# A minibinder for a Curtobacterium protein

The target was a centromere protein J C-terminal domain-containing protein from an unclassified Curtobacterium, possibly a single domain of it.

Target sequence: MTAALRKKQTGEPYRNAGHFGHRVHAPDSTHLVSTAAVGGYDQVDADLVGSVSYLRGGAFHREDGPARVLIDGTEEWYRRGLLHSFDDQPAVVSSTGDLEWRRDGVPHRDGGKPAKVLADGTQMHLRNGQLHRDGDQPAVSSPNGRTEYWVDGKRHRDPAAGPARIHPDGAVEYWVHGVRSAT

Starting binder: MPDLEVPGFDFDEAEAQLEEIAEKGAAAKDPAEKERLYKEFVLASHEAVEELEEAAKEADPDKPLTPAQIRRVRRQFFVETWMSKFGIDPRR

Backbone model:
Amino acid sequence: MTAALRKKQTGEPYRNAGHFGHRVHAPDSTHLVSTAAVGGYDQVDADLVGSVSYLRGGAFHREDGPARVLIDGTEEWYRRGLLHSFDDQPAVVSSTGDLEWRRDGVPHRDGGKPAKVLADGTQMHLRNGQLHRDGDQPAVSSPNGRTEYWVDGKRHRDPAAGPARIHPDGAVEYWVHGVRSAT
Amino acid sequence: MPDLEVPGFDFDEAEAQLEEIAEKGAAAKDPAEKERLYKEFVLASHEAVEELEEAAKEADPDKPLTPAQIRRVRRQFFVETWMSKFGIDPRR
Repeated sequence: MTAALRKKQTGEPYRNAGHFGHRVHAPDSTHLVSTAAVGGYDQVDADLVGSVSYLRGGAFHREDGPARVLIDGTEEWYRRGLLHSFDDQPAVVSSTGDLEWRRDGVPHRDGGKPAKVLADGTQMHLRNGQLHRDGDQPAVSSPNGRTEYWVDGKRHRDPAAGPARIHPDGAVEYWVHGVRSAT
Repeated sequence: MPDLEVPGFDFDEAEAQLEEIAEKGAAAKDPAEKERLYKEFVLASHEAVEELEEAAKEADPDKPLTPAQIRRVRRQFFVETWMSKFGIDPRR
């Protein structure tokens, strides 16, 4: 990723200390071509709703920054047309501060880390697009006490280990393979 | 208008450049030219934010701008500058 000091007049790229690449020209989409090799894109476009998109071969794509920036400030990273997390960077940073990790378009995160982190601190663990967590650990947890156990997209916890859902007020529910128990 | 100061980035110059584009857009009579100028403004605003982010990283690599700071600057450059000059939400 490159940013640089710029002057009112446009012209040659301005280099900064950590990376080359300057704002060459205000306002023509061709200004960003000089950085295309680093980011892997071949076109930059703006639309009438105020978004900026980086593309390669007509598909959203950028390796050194977000491939879409929406007018509300939401940033999205794409690889070859699919939302994608590069180097454990979120694939979506919403304008409200929600974070989402994806691999080839699917909510996913390696290393036992949550694939969604909401602005309120709620963490959600997903595997292949489904809520899931191994080892008797919650797949959903919030600072207010909300706690949920999920296996392959279904609420589940061994009843001997405890309830599969704990509400913020302390109410509990038991679930086994997606089926709620009376207690 | 941001209280943010970043060594190596001139907020007044960036805002003046954006205002110049917005003023041309307000004066343009041809709808196609207005659209071209709007897209020019969007790209210039985006570029200014990326330049600001790099200047902040260069000034202190351990303290990059937060997402909230970036969102506030983006809104300052884009929504408030464009809206204040035209009184028209460009998203419509």

Nothing here was measured: structures and effects on binding alike were computational predictions.

## The face of helix 2

Introducing tyrosine in place of Ala14 and serine in place of Val42 lowered the binder's predicted affinity. Ala14, on helix 1, had only grazed the target's Arg6, while Val42, on helix 2, had rested against its Ala46 and Gly50. Such small residues suit a nonpolar partner, so serine may have fitted poorly, but the candidate could not be placed reliably and either mutation could have been responsible.

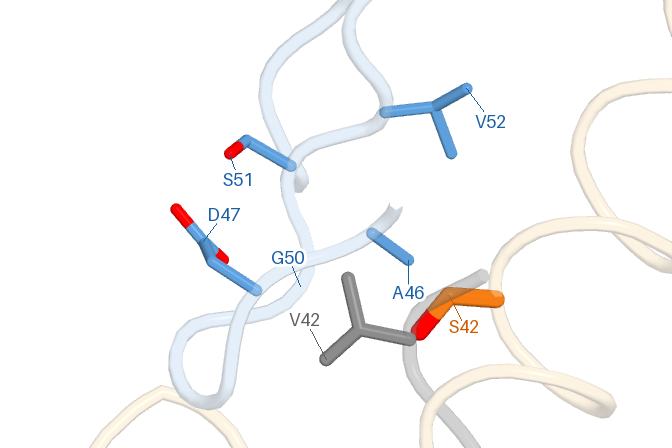
Serine in place of Val42 near the target's Ala46 and Gly50, with the old side chain gray, the new one orange and target residues blue. In every panel, a dashed line is a polar contact in that particular model; only those that persist from model to model count as bonds in the text.

The prediction for leucine in place of His46 with serine in place of Arg74 was a large loss. His46, on helix 2, had lain against the target's Val52, Tyr54 and Val69 and hydrogen-bonded to Tyr54, which leucine cannot do. Arg74, on helix 3, had only brushed the surface around the target's Glu75. That made His46 the likelier cause, though no dependable pose emerged.

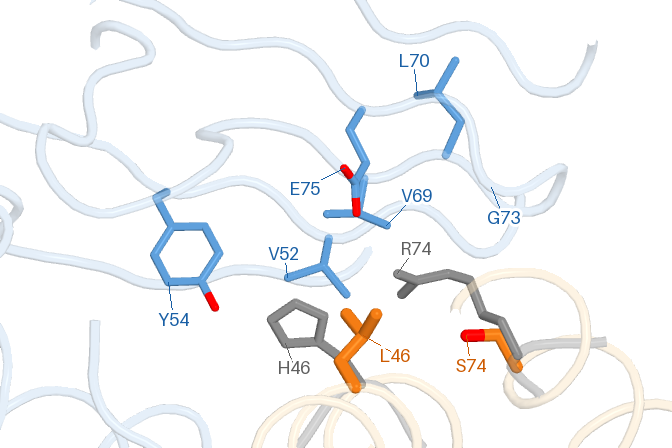
Leucine in place of His46 and serine in place of Arg74, overlaid on the parent's pose near the target's Val52, Tyr54, Val69 and Glu75.

Carrying glycine in place of Leu43 and arginine in place of Ala48, both on helix 2, the binder was expected to be much weaker than the parent. Leu43 had covered the target's Ala46 and Val52; glycine offers no side chain and tends to loosen helices. Ala48 had just reached the target's Arg6, where another arginine might be repelled. The uncertain pose left both explanations open.

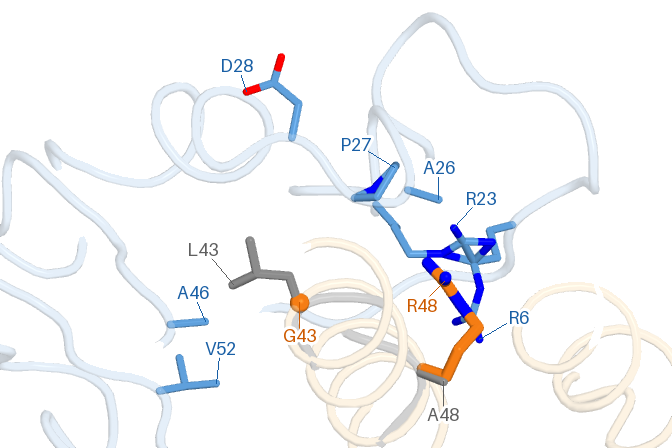
Glycine in place of Leu43 and arginine in place of Ala48, overlaid on the parent's pose near the target's Arg6, Ala46 and Val52.

According to the prediction, phenylalanine in place of Tyr38 and lysine in place of Glu53 made the binder better at holding the target. Both lay on helix 2. The pose shifted, but Phe38 met the target's Leu48 and Gly50 as tyrosine had. Glu53 had sat near the target's like-charged Glu75, so lysine plausibly relieved a repulsion, even with only marginal contact. This candidate became the parent.

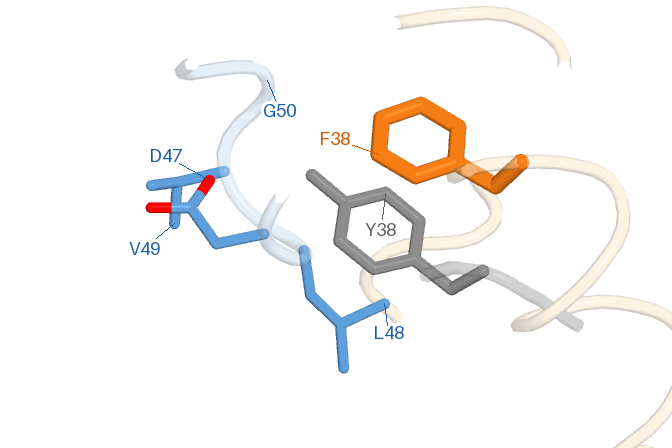
Phenylalanine in place of Tyr38 beside the target's Leu48 and Gly50.

The candidate with lysine in place of Phe38 and tyrosine in place of Phe78 was predicted to bind worse. Lys38 still reached the target's Leu48 but not Gly50, and the binder's Lys39 lost the target's Asp47 as the pose moved. Tyr78, in the loop after helix 3, kept the target's Ile71 and added Gly50. A flexible, charged chain at 38 seemed a poor substitute for a flat ring.

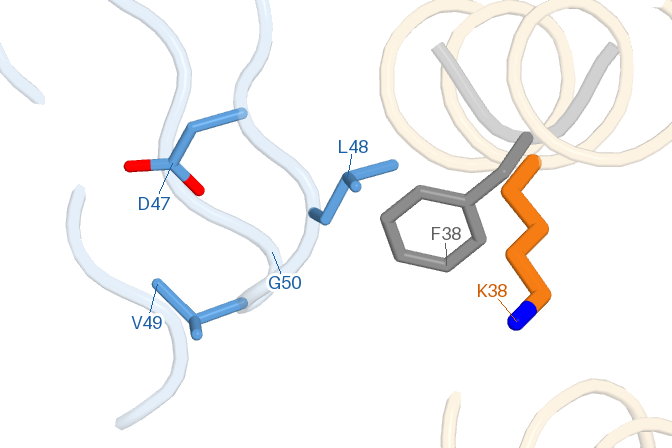
Lysine in place of Phe38 beside the target's Leu48 and Gly50.

## Helix 3 and the neighbouring helix 2 contacts

Introducing aspartate in place of Glu33 and histidine in place of Pro67 raised the predicted affinity. Position 33, on helix 2, had no lasting target contact with either acid. Pro67, on helix 3, had none either, but in the adjusted pose His67 settled against the target's Val93. That added packing was the more visible explanation, though it was not tested alone. Both mutations were carried forward.

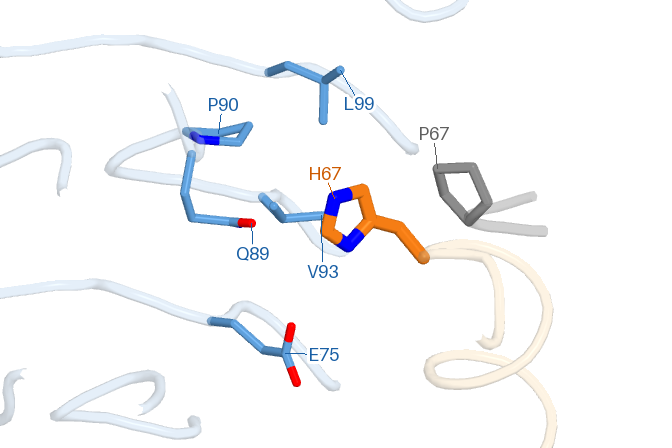
Histidine in place of Pro67 near the target's Val93.

For threonine in place of Val42 with alanine in place of Glu50, both on helix 2, the computed result was a loss. Thr42 retained the target's Gly50 but not Ala46, and Ala50 gave up a salt bridge to the target's Arg62. The binder shifted: its Leu43 left the target's Ala46, and its His46 exchanged Tyr54 for Val69 and a hydrogen bond to the Gly50 backbone. These contacts, and a new one from the binder's His67 to the target's Gly97, apparently did not compensate.

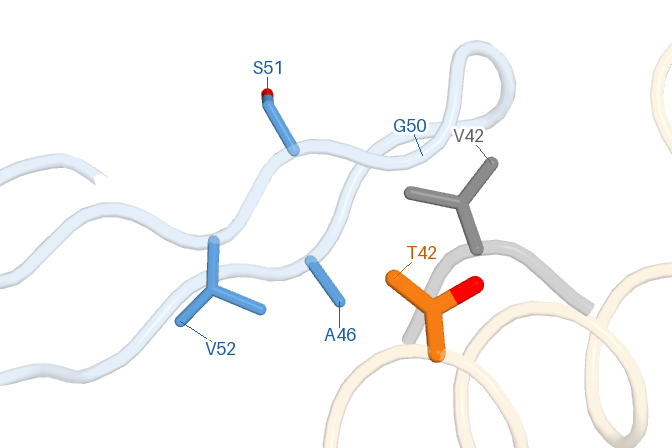
Threonine in place of Val42 near the target's Ala46 and Gly50.

With histidine in place of Arg71 and phenylalanine in place of Arg74, both on helix 3, the binder was modelled as weaker than the parent. Arg71 had leaned on the target's Ser95 and hydrogen-bonded to its backbone; the shorter histidine bonded to the backbone of Asp72 instead. Phe74 preserved contact with the target's Val69 but not the salt bridge Arg74 had by then formed with Glu75. Either loss could have mattered, and the binder's His46 also reaching Val69 did not offset them.

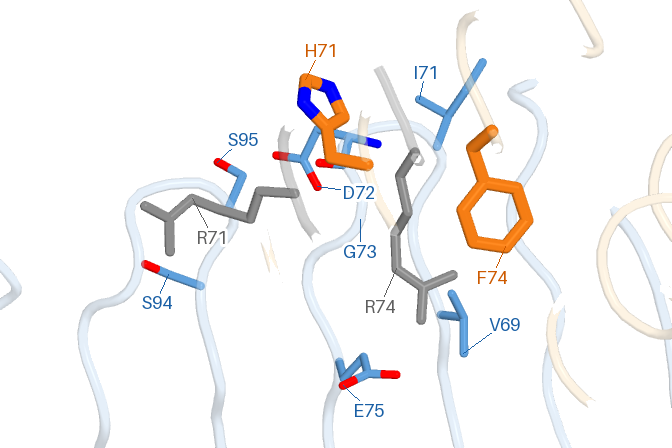
Histidine in place of Arg71 and phenylalanine in place of Arg74 near the target's Val69, Asp72, Glu75 and Ser95.

## The rim and the target's Leu48 loop

In the model, lysine in place of Glu51 and serine in place of Val79 made the binder better at holding the target. Glu51, on helix 2, had only skimmed the target's Thr2, and neither Lys51 nor either residue at loop position 79 made a steady contact. The pose moved and the binder's Phe78 picked up the target's Gly50, so the benefit may have been indirect; the mutated residues' own contacts did not explain it. This became the parent.

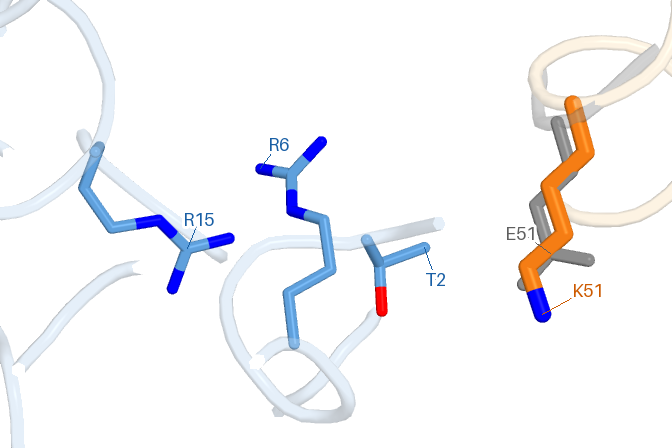
Lysine in place of Glu51, with the target's Thr2, Arg6 and Arg15.

The candidate with tyrosine in place of Phe78 and leucine in place of Pro90, both in loops, was expected to bind about as well as the parent. Tyr78 only grazed the target's Gly50 and Ile71, where phenylalanine had sat snugly, while Leu90 found the target's Val49, which proline had not engaged. One nonpolar contact may have paid for another. Neither mutation was kept.

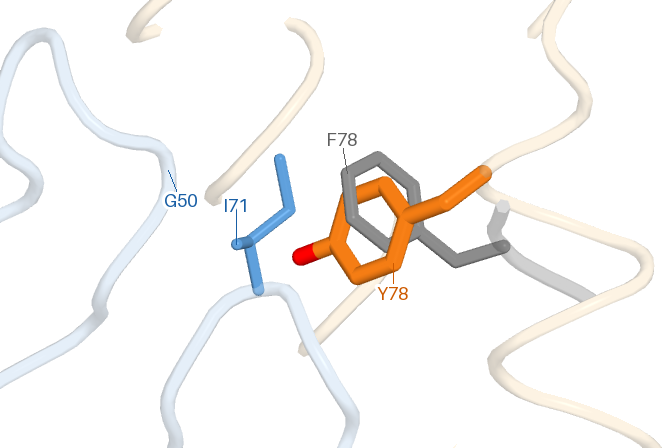
Tyrosine in place of Phe78 near the target's Gly50 and Ile71.

Introducing leucine in place of Phe38 and leucine in place of Val73 sharply lowered the predicted affinity. Like lysine before it, Leu38 held the target's Leu48 but missed Gly50, suggesting that hydrophobicity was not enough without a ring's reach and flat face. Position 73, on helix 3, made no steady target contact before or after, though its larger side chain could have disturbed the binder itself.

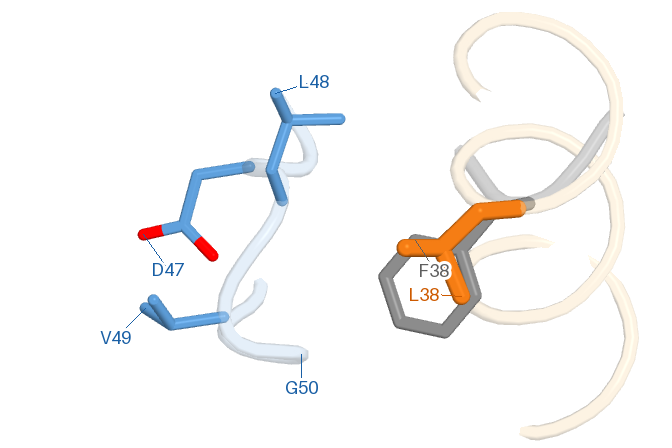
Leucine in place of Phe38 beside the target's Leu48 and Gly50.

The prediction for glutamine in place of Glu47 with aspartate in place of Glu80 was essentially no change. Neither glutamate had engaged the target, nor did Asp80, on helix 4. Gln47, on helix 2, met the target's Val24, as did the binder's Leu43, and the binder's Arg75 hydrogen-bonded to the backbone of the target's Ser95. These additions evidently bought little, and the parent stayed.

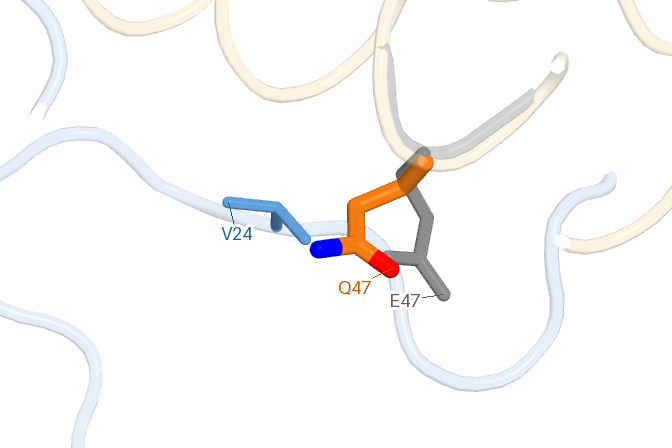
Glutamine in place of Glu47 near the target's Val24, with the parent overlaid on the new pose.

## The target's strands and flanking charges

Carrying methionine in place of Leu43 and serine in place of Arg74, the binder was about level with the parent in computed affinity. Met43 kept the target's Ala46 and Val52 and extended to Val44 and Asp45, while Ser74 lost both Val69 and the Glu75 salt bridge. The effects may have cancelled, or both may have been small. Serine's tolerance here pointed further toward His46 in the earlier pairing with Leu46. The parent was retained.

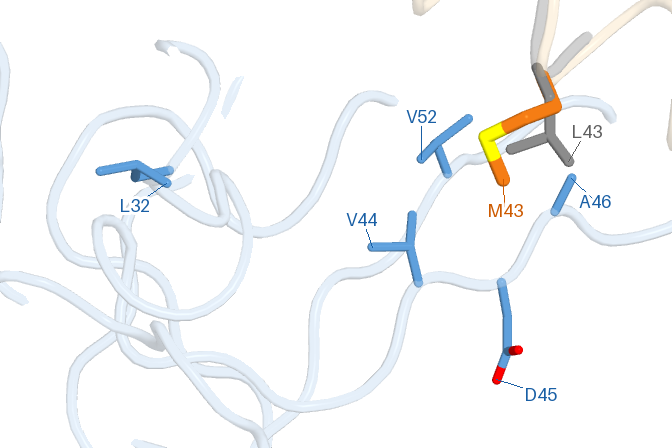
Methionine in place of Leu43 near the target's Val44, Asp45, Ala46 and Val52.

According to the prediction, tyrosine in place of Glu35 and lysine in place of His67 made the binder far worse at holding the target. Tyr35, on helix 2, still touched the target's Leu48, and Lys67, on helix 3, still touched its Val93. The pose shifted and the binder's Lys39 lost the target's Asp47, but the contacts did not account for so large a drop.

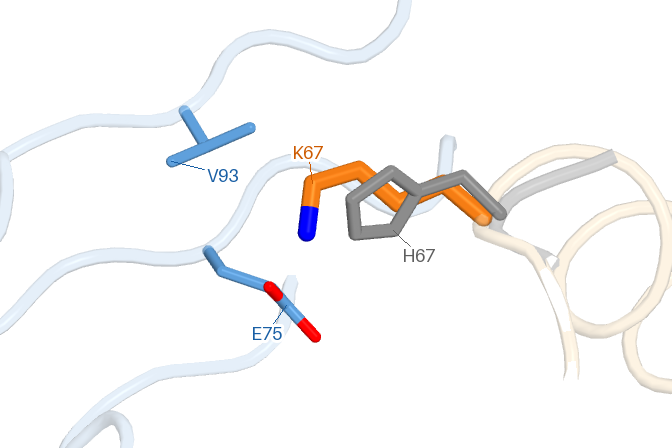
Lysine in place of His67 near the target's Glu75 and Val93, with the parent overlaid on the new pose.

The candidate with tyrosine in place of Phe38 and asparagine in place of Glu50 was predicted to bind much worse. Tyr38 kept the target's Leu48 and Gly50 and added a hydrogen bond to the Gly50 backbone. Neutral Asn50 forfeited the salt bridge to the target's Arg62, merely brushing Phe20 and Tyr54. In the shifted pose the binder's Phe78 left Gly50 and Ile71, although its His46 reached Val69 and its Arg75 bonded to the Ser95 backbone. As with alanine at 50, the missing charge was a reasonable suspect, but tyrosine could have shared the cost.

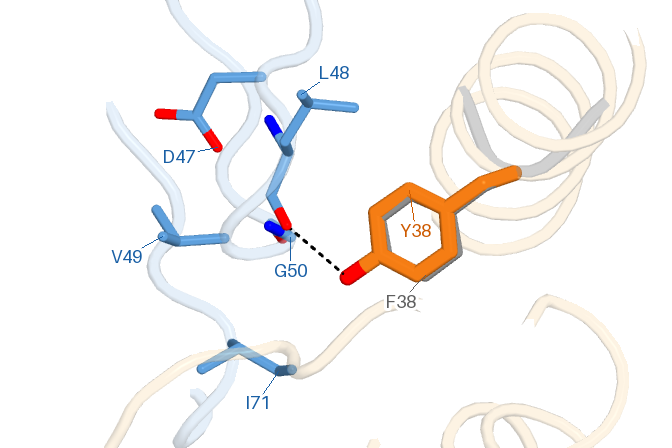
Tyrosine in place of Phe38 near the target's Leu48, Gly50 and Ile71, with the parent overlaid on the new pose.

## The whole interface

The best design carried Asp33, Phe38, Lys51, Lys53, His67 and Ser79. It was predicted to bind far better than the starting binder, with a confidently modelled interface.

Final binder: MPDLEVPGFDFDEAEAQLEEIAEKGAAAKDPADKERLFKEFVLASHEAVEKLKEAAKEADPDKPLTHAQIRRVRRQFFSETWMSKFGIDPRR

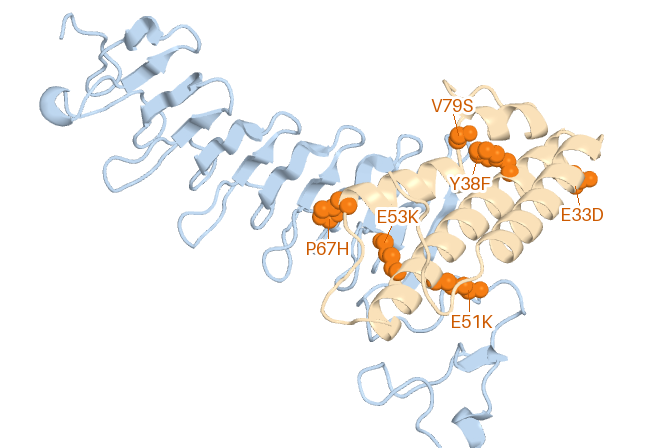
The final complex, with the target pale blue, the binder pale orange and side chains differing from the start as orange spheres.

Mutations always came in pairs, so preferences at single positions remained inferences. The predictions favored a largely nonpolar face on the binder's helix 2: phenylalanine at 38 over the target's Leu48 and Gly50, valine at 42 over Ala46 and Gly50, and leucine or perhaps methionine at 43 over Ala46 and Val52. Histidine at 46 supplied both packing and a hydrogen bond to Tyr54.

Around that face they favored complementary charges, with the binder's Glu50 opposite the target's Arg62 and its Lys53 opposite Glu75, both salt-bridged in the final model. The binder's His67, Arg71 and Phe78 extended the interface to the target's Val93, Ser95 and Ile71, respectively, while its Arg74 seemed more replaceable.

The predictions argued for avoiding a nonaromatic residue at 38, a polar one at 42, glycine at 43, leucine at 46, a neutral residue at 50 and an acid facing the target's Glu75.